# Side-chain variation at a nanobody–phosphatase interface

The target is a protein-serine/threonine phosphatase, or possibly one domain of it: MKGLFLTHCGQVRNHNEDAGGVFENKSKQPIAIIADGMGGHQAGDVASMLAVDNIKNRWEETEQVENTDEIEQWFQQTIKETNEQIFQKSQENKQLEGMGTTLVAVVIIGDSLTIAHIGDSRLYIARGSQVEQLTEDHSFVNELVKRGEITEGDAEVHPYKNYIIRALGTDAKVDTDVKTLTWQAGDRLLLCSDGLSDKLSQTELAQHITADNEMDEIGRQLVDLANQRGGEDNISLILITHDGSGSEAGEPA

The starting binder is a 126-residue nanobody (VHH): QVQLQESGGGLVMTGGSLRLSCAVSGRTGSIKDIAWFRQAPGKEREFVSGMQWARSSPYSADSVKDRFTISRDKTKNTVYLQMNSLKPEDTAVYYCAAATEINPWGLTKAEDYDYWGQGTQVTVSS

The predicted pose of the binder on its target:
Amino acid sequence: MKGLFLTHCGQVRNHNEDAGGVFENKSKQPIAIIADGMGGHQAGDVASMLAVDNIKNRWEETEQVENTDEIEQWFQQTIKETNEQIFQKSQENKQLEGMGTTLVAVVIIGDSLTIAHIGDSRLYIARGSQVEQLTEDHSFVNELVKRGEITEGDAEVHPYKNYIIRALGTDAKVDTDVKTLTWQAGDRLLLCSDGLSDKLSQTELAQHITADNEMDEIGRQLVDLANQRGGEDNISLILITHDGSGSEAGEPA
Amino acid sequence: QVQLQESGGGLVMTGGSLRLSCAVSGRTGSIKDIAWFRQAPGKEREFVSGMQWARSSPYSADSVKDRFTISRDKTKNTVYLQMNSLKPEDTAVYYCAAATEINPWGLTKAEDYDYWGQGTQVTVSS
Repeated sequence: MKGLFLTHCGQVRNHNEDAGGVFENKSKQPIAIIADGMGGHQAGDVASMLAVDNIKNRWEETEQVENTDEIEQWFQQTIKETNEQIFQKSQENKQLEGMGTTLVAVVIIGDSLTIAHIGDSRLYIARGSQVEQLTEDHSFVNELVKRGEITEGDAEVHPYKNYIIRALGTDAKVDTDVKTLTWQAGDRLLLCSDGLSDKLSQTELAQHITADNEMDEIGRQLVDLANQRGGEDNISLILITHDGSGSEAGEPA
Repeated sequence: QVQLQESGGGLVMTGGSLRLSCAVSGRTGSIKDIAWFRQAPGKEREFVSGMQWARSSPYSADSVKDRFTISRDKTKNTVYLQMNSLKPEDTAVYYCAAATEINPWGLTKAEDYDYWGQGTQVTVSS
């Protein structure tokens, strides 16, 4: 498995309130995390960094984990504690009041993906020439689509398309979407903040992610295109490739 | 408590531009949403443009989305409404309003906003 994290402030913002990275536990099992911070007076930086740092530190303390139910429970507990930490800090400091962050994270164990998600940062999987979004946005427009009041196409251009209805750290409690899926050799993952997904359609993402290019070049092209199209928000992404190399080496005789 | 003070209104010709300001003070971290509403004589207050406070994410009424832009200066706690291509129909008192609780189904409804400024008059003449 190889992962690339890229982040860019954008063309308009003077500050990058996104945080993220790819980290490993003691057995080199990876977690990838993106958090898109929010709040006044640069409090979004604090919220997103607290989320990433706490989850990273908790993952780095684990040893070899093989049971995906344990990973789902770990996510639920770790994110609950992270929410409490961010919320408590916001109540202790007036400058941080109202701070919060989105979260999209994935733990990769062999052919298993365990995903945790809050907000409108996204995880996509690319297979062959197709890309599928694995997360459902916690956004007002997605609620309108689910109610049948607008179409998915209407949601993409809706004036309220960036209004989220769930965030980490803004309340004493939070609901986290957690699920486990499989992936296979040749698959690629894209985690991103909305600075990327607001600027590139799913069709365009598919074209870039599935191209026969190095991950560094793909990532740079995506960031450059988002910036060329205005760059109004911070832009963050993680690209991950399933190389298949570990499965042959790990079989007992 | 949240306090809101509008400024920047005035008389402008059809096709002209105007920028309104809303100075926001008090417990600004308690704000969930901030919006501009307007009220023409004999009409109800109507939603113009709003912003989810934490993300500075704008949303606008369809009637103005191509002409009006809401923005925020986080360092000054000031919200702006840039109004371009003004029409006589835009003549109204413009109000800045803040909500401290999220009601995504009521973002355009005046009753869901807890704090209001005193308003600033915009008059668009032919």

The site combines an acidic cluster (target D36, D120 and D194), neighboring M38 and G39, a largely hydrophobic loop from Y160 to I165, and a helix bearing F140, L144 and R147. The binder's CDR2 meets the cluster and M38, CDR3 meets the helix, and both contact the loop. CDR1 reaches target E97 and Y163.

All structures and effects described here are computed predictions, with no binding measurements behind them. Residues are numbered sequentially along each chain, not by an antibody scheme. Mutations are always in the binder, and each variant is built on and compared with the reference, the best design so far.

## 1. G29H

The predicted binding verdict on G29H is that it worsens the design. In CDR1, G29 only grazes target E97 and G98, whereas histidine rests against E97. Binder T28 also gains a hydrogen bond to E97, and binder L107 reaches target F140. These added contacts do not explain the loss; the loop may depend on glycine's flexibility.

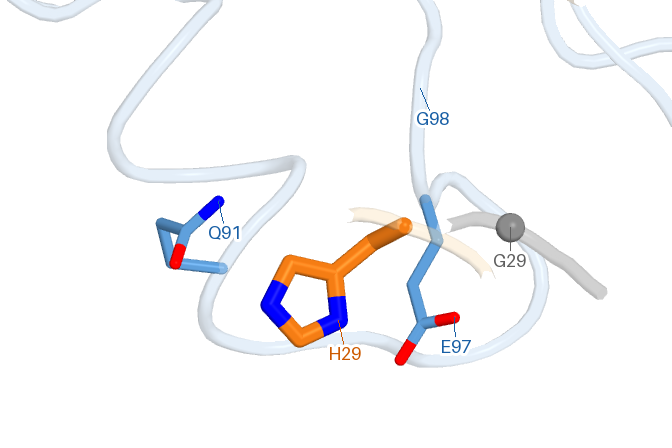
G29H near target Q91, E97 and G98, with the old side chain gray, the new one orange and target residues blue. Here and below, any dashes link polar atoms that lie close in one sampled model; the text counts only contacts that most of the models share.

## 2. R27V/S30D/D33Y/R55L

In terms of predicted binding, R27V/S30D/D33Y/R55L is a large step backward, and no reliable complex emerges. In the reference, R27 forms a salt bridge with target E97, S30 brushes that residue, and D33 hydrogen-bonds to target Y163. CDR2 residue R55 pairs with target D36, D120 and D194. Leucine cannot supply that charge, a plausible cause, although the four mutations cannot be separated here.

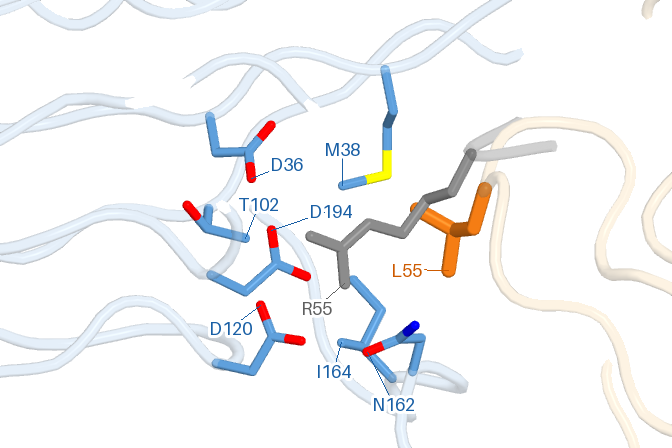
R55L, with the variant laid onto the earlier design's pose, among target D36, M38, D120, I164 and D194.

## 3. R55F

Predicted affinity following R55F alone decreases sharply, again without a dependable pose. Arginine lays its aliphatic stem against target M38 and I164 and presents its positive tip to the aspartates. Phenylalanine offers hydrophobic surface but neither charge nor hydrogen-bond donors, which suggests that bulk alone cannot satisfy this site.

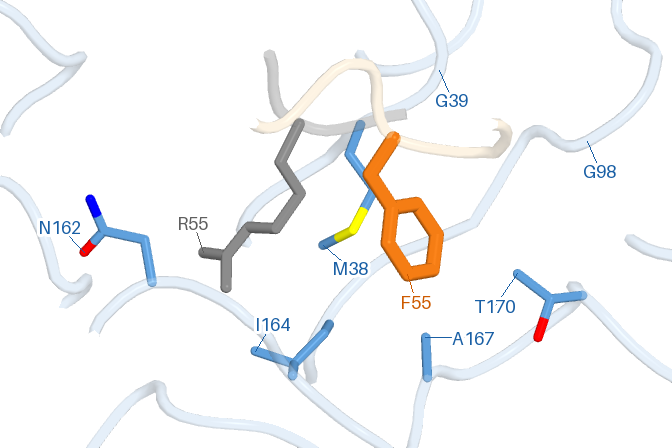
R55F near target M38, G39, N162 and I164.

## 4. P104L

With P104L included, the binder is expected to track the reference closely. This CDR3 proline lies against target F140 and I165; leucine keeps both and adds Y163. Either nonpolar side chain appears to suit the patch, and proline is retained.

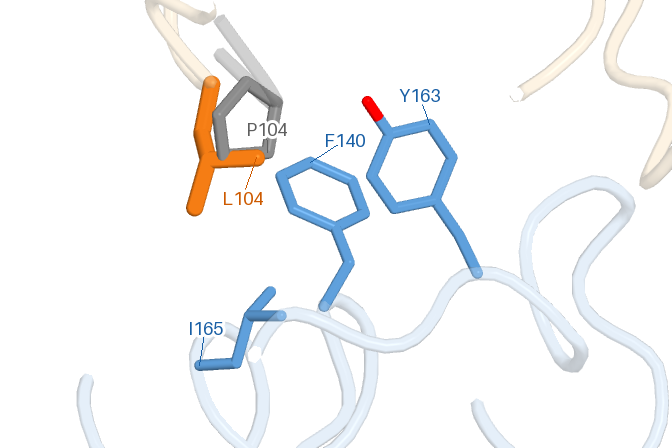
P104L against target F140, Y163 and I165.

## 5. R27P

For R27P, the modelled verdict is that binding holds steady. The salt bridge to target E97 disappears, and proline scarcely reaches that residue. However, the backbones of binder T28 and G29 now hydrogen-bond to E97, and binder K32 bonds to the backbone of target T170. Either these compensate or the salt bridge contributes little. The mutation is not kept.

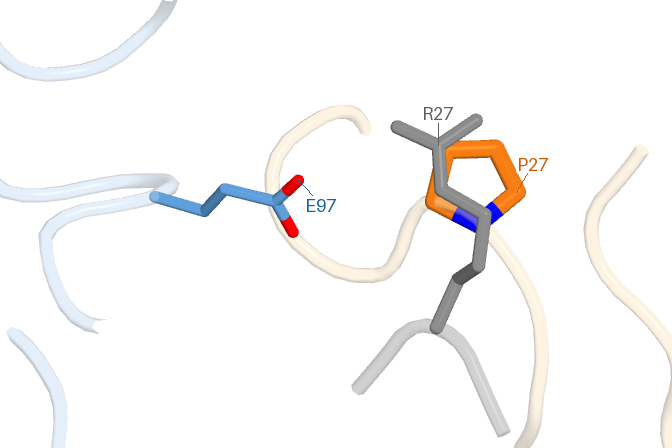
R27P beside target E97.

## 6. R27P/Y59L/P104K/L107F

R27P/Y59L/P104K/L107F is a step backward in predicted binding. P27 again gives up its salt bridge as neighboring residues gain hydrogen bonds. In CDR2, Y59L retains target Y160 but trades Y163 for P159. In CDR3, P104K keeps target I165 but exchanges F140 for E143, while L107F preserves contact with Y160 and Y163. Reduced packing on the target's aromatic rings may be responsible, though no single mutation can be blamed.

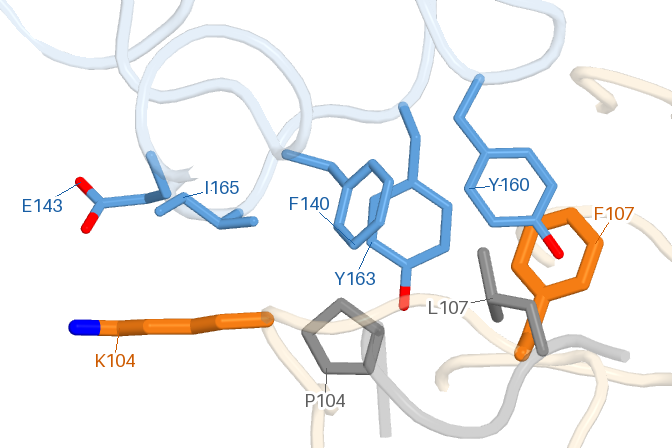
P104K and L107F near target F140, E143, Y160, Y163 and I165.

## 7. Y59W

Following Y59W, the binder's computed affinity increases. Tryptophan lies on target Y160 and Y163 as tyrosine did, and its larger ring plausibly covers them more fully. Binder T28 and G29 also gain hydrogen bonds to target E97, and K32 to the T170 backbone, but similar bonds accompany R27P without benefit. Y59W enters the reference.

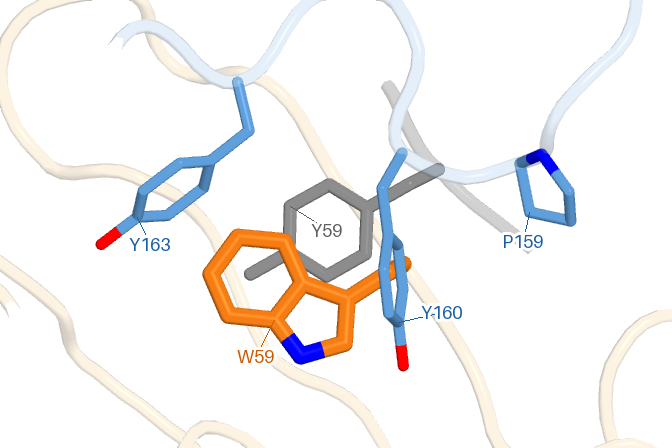
Y59W against target P159, Y160 and Y163.

## 8. R27Y/Q52L/W59F/I102A

Carrying R27Y/Q52L/W59F/I102A, the binder is predicted to underperform the reference severely and cannot be placed with confidence. In the reference, R27 now hydrogen-bonds to target Q91, and I102 lightly touches target Y163 and I165. CDR2 residue Q52 rests on Y163 and bonds to the target I164 backbone, a bond that leucine's side chain cannot make. W59F also shrinks the ring covering Y160 and Y163. These losses may add up, but their shares are unknown.

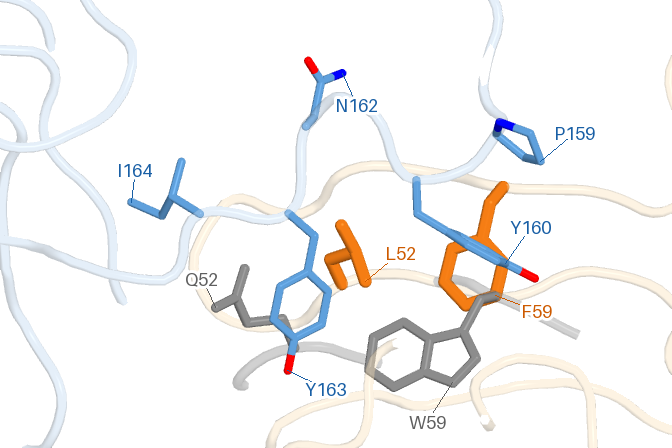
Q52L and W59F near target Y160, N162, Y163 and I164.

## 9. A54I

The predicted verdict on A54I is improved binding. Both side chains at this CDR2 position pack against target M38, and the backbone-to-backbone hydrogen bond with target G39 persists. The larger, branched isoleucine probably fills the space beside the methionine better. The gain comes despite the loss of the bond between binder G29 and target E97, and A54I is carried forward.

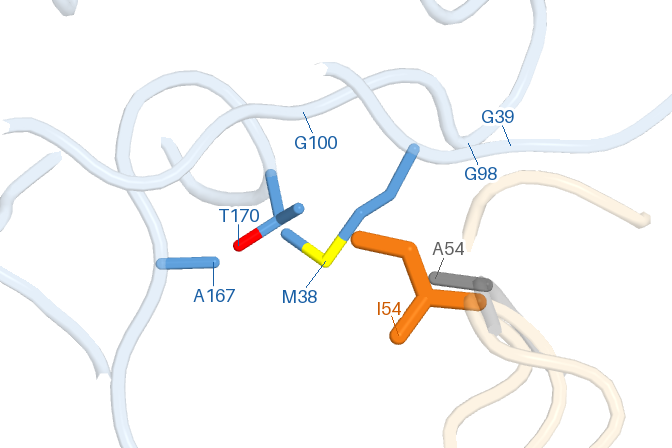
A54I near target M38, G39, A167 and T170.

## 10. R55G

In modelled binding, R55G falls far behind the reference and yields no trustworthy pose. The reference arginine forms salt bridges with target D120 and D194, hydrogen-bonds to the N162 backbone and packs against M38 and I164. Glycine removes the whole side chain. Since both phenylalanine and glycine fare badly, the position appears to need arginine's combination of reach and charge.

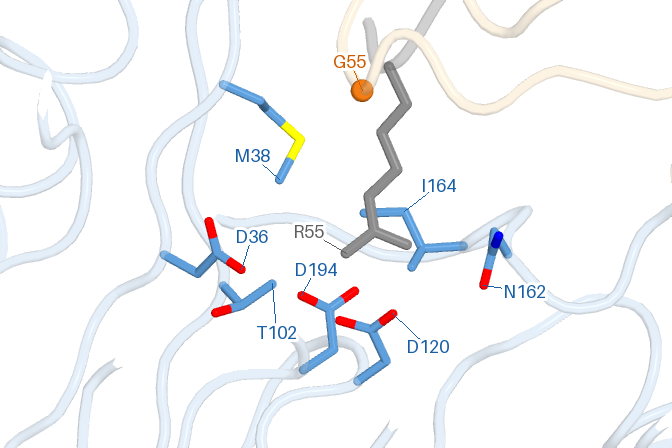
R55G among target D36, M38, D120, N162, I164 and D194.

## 11. R27Y/E101K/I102L/E111D

Predicted affinity increases with R27Y/E101K/I102L/E111D. R27, which has no stable contact in the current reference, becomes a tyrosine resting on target E97, and the binder T28 backbone gains a bond to E97. In CDR3, I102L extends packing from target I165 to Y163 as well. Positions 101 and 111 make no lasting contact before or after. The added packing is a reasonable explanation, but no mutation is isolated, and all four pass into the reference.

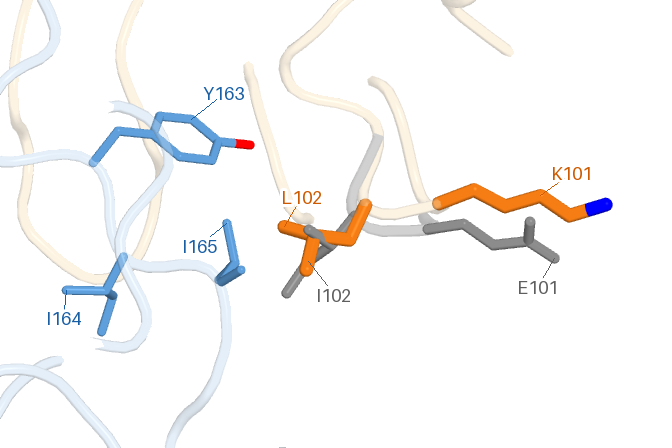
I102L and E101K, with target Y163, I164 and I165.

## 12. D112G

With D112G, the binder is expected to perform much like the reference. Neither aspartate nor glycine at this CDR3 position holds a contact with the target, so removing the charge presumably leaves the interface undisturbed. D112 stays.

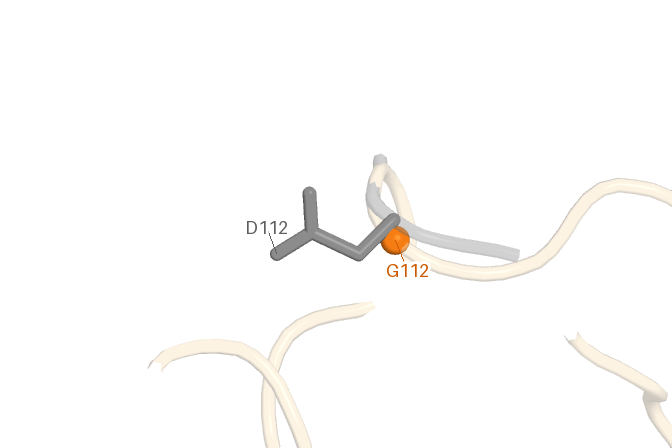
D112G, with no target residue close enough to be drawn.

## 13. G26Y/D33Y/I54L/P104L

The computed verdict on G26Y/D33Y/I54L/P104L is much weaker binding, with no credible pose. In the reference, the G26 backbone bonds to target K94, D33 bonds to and packs on target Y163, I54 meets M38, and P104 covers F140 and Y163. P104L is tolerated alone in the starting design, so suspicion falls on the others. D33Y appears in both this variant and variant 2, and its bulk could crowd Y163, but it is not tested alone.

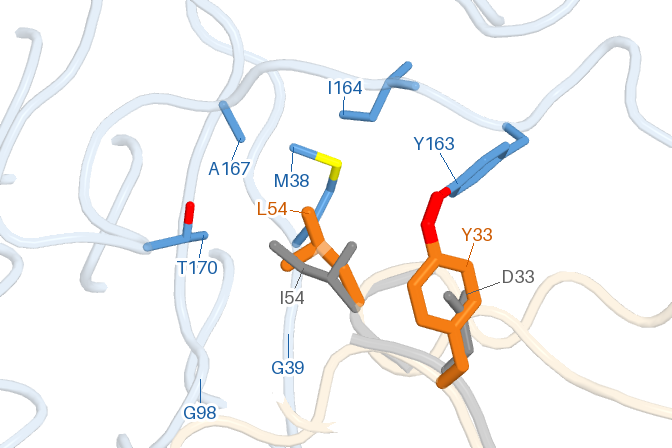
I54L and D33Y near target M38, G39, Y163 and I164.

## 14. T108D

For predicted binding, T108D is neither a gain nor a loss. Threonine and aspartate both merely skim target Y160, so this edge of CDR3 seems able to accept a negative charge without profiting from it. The reference is unchanged.

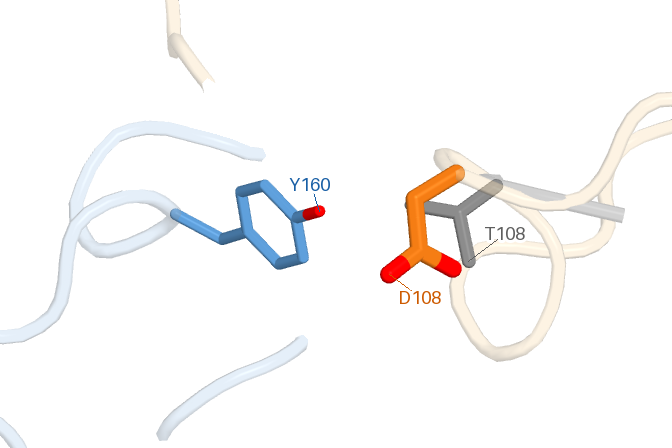
T108D beside target Y160.

## 15. I54T/R55T/P104L/T108D

Modelled affinity drops steeply following I54T/R55T/P104L/T108D. T54 keeps the contacts with target M38 and G39, L104 adds target I165, and D108 still skims Y160. T55, however, touches only target I164, losing the salt bridges to D120 and D194, the bond to N162 and the packing on M38. Binder S57 picks up N162, while binder L102 loses I165 and W105 shifts from E143 to L144. Because P104L and T108D are each neutral alone and other R55 substitutions are costly, R55T is the likeliest cause, although I54T may contribute.

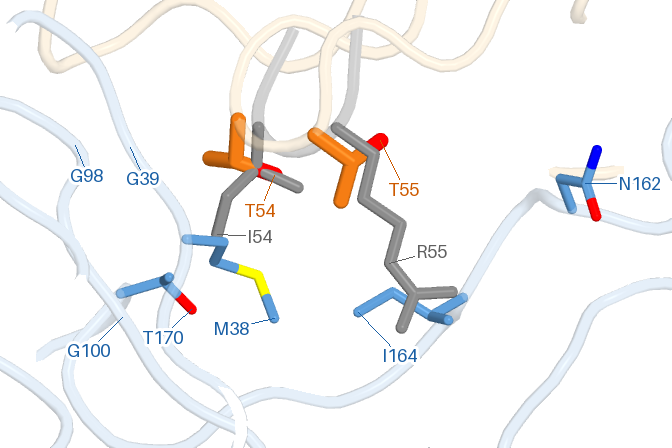
R55T and I54T near target M38, G39, N162 and I164.

## 16. Y27L/K32N/P104D/L107R

With Y27L/K32N/P104D/L107R in place, the binder is predicted to fall well short of the reference, and its position on the target is unresolved. Y27L removes the ring lying on target E97, and K32N removes the charge paired with target D171. P104D and L107R put charges where nonpolar side chains meet target F140, Y160 and Y163. Burying charge against these rings is probably unfavorable, though the individual effects remain unknown.

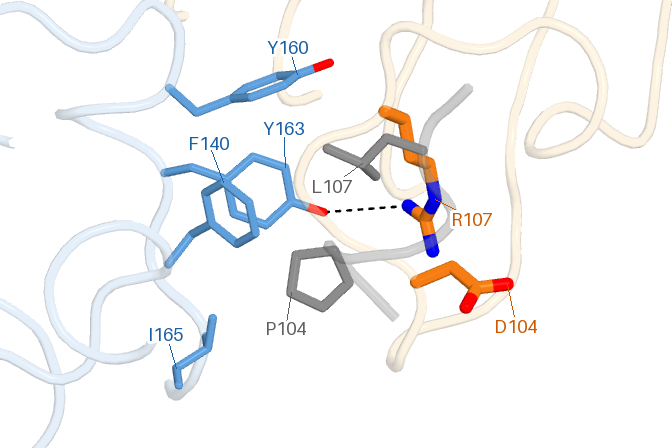
L107R and P104D near target F140, Y160, Y163 and I165.

## 17. T100S

The predicted verdict on T100S is unchanged binding. This CDR3 position has no persistent target contact with either side chain, consistent with the loss of a methyl group mattering little. Threonine is retained.

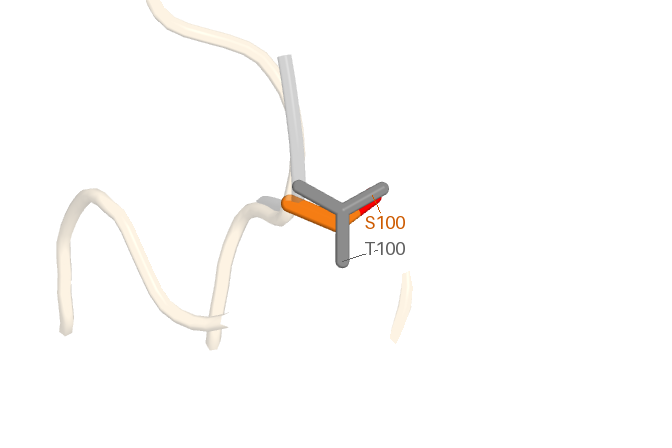
T100S, with no target residue near enough to be drawn.

## The resulting design and the target's preferences

The best design is variant 11, which carries R27Y/A54I/Y59W/E101K/I102L/E111D relative to the start. It has a confidently modelled interface and is predicted to bind far better than the starting nanobody.

Its sequence is: QVQLQESGGGLVMTGGSLRLSCAVSGYTGSIKDIAWFRQAPGKEREFVSGMQWIRSSPWSADSVKDRFTISRDKTKNTVYLQMNSLKPEDTAVYYCAAATKLNPWGLTKADDYDYWGQGTQVTVSS

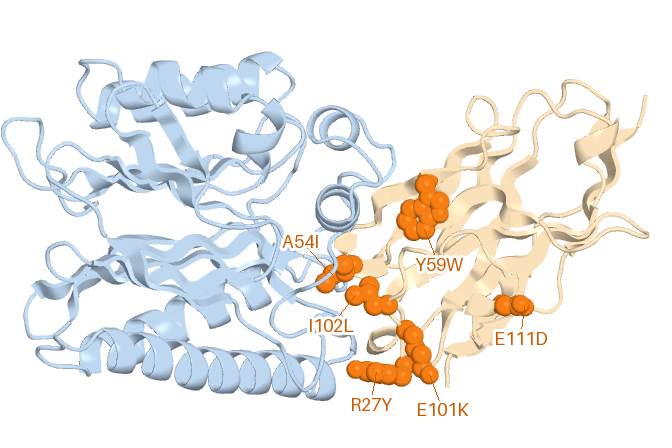
The final complex, with the target pale blue, the binder pale orange and side chains that differ from the start as orange spheres.

The predictions most clearly favor arginine at binder position 55, reaching past target M38 and I164 to D120 and D194. Every variant that replaces it fares far worse. Beside it, isoleucine at 54 is preferred to alanine against M38, with its backbone bonded to target G39.

The target's aromatic surface appears to want nonpolar cover: tryptophan at binder position 59 and leucine at 107 on Y160 and Y163, leucine at 102 on Y163 and I165, proline or leucine at 104 on F140, and W105 along the helix. Binder D33 and Q52 supply hydrogen bonds to target Y163 and the I164 backbone. In CDR1, binder Y27 and T28 engage target E97, and K32 pairs with D171. Of these, only positions 27, 59 and 104 are varied alone, so the other assignments are less certain. Conservative or small substitutions at binder positions 100, 108 and 112 make little predicted difference.

The predictions argue against replacing R55 or putting histidine at 29 and, more tentatively, against charges at 104 and 107, smaller side chains at 59, or replacing D33 and Q52. They favor fuller hydrophobic packing around an intact arginine anchor.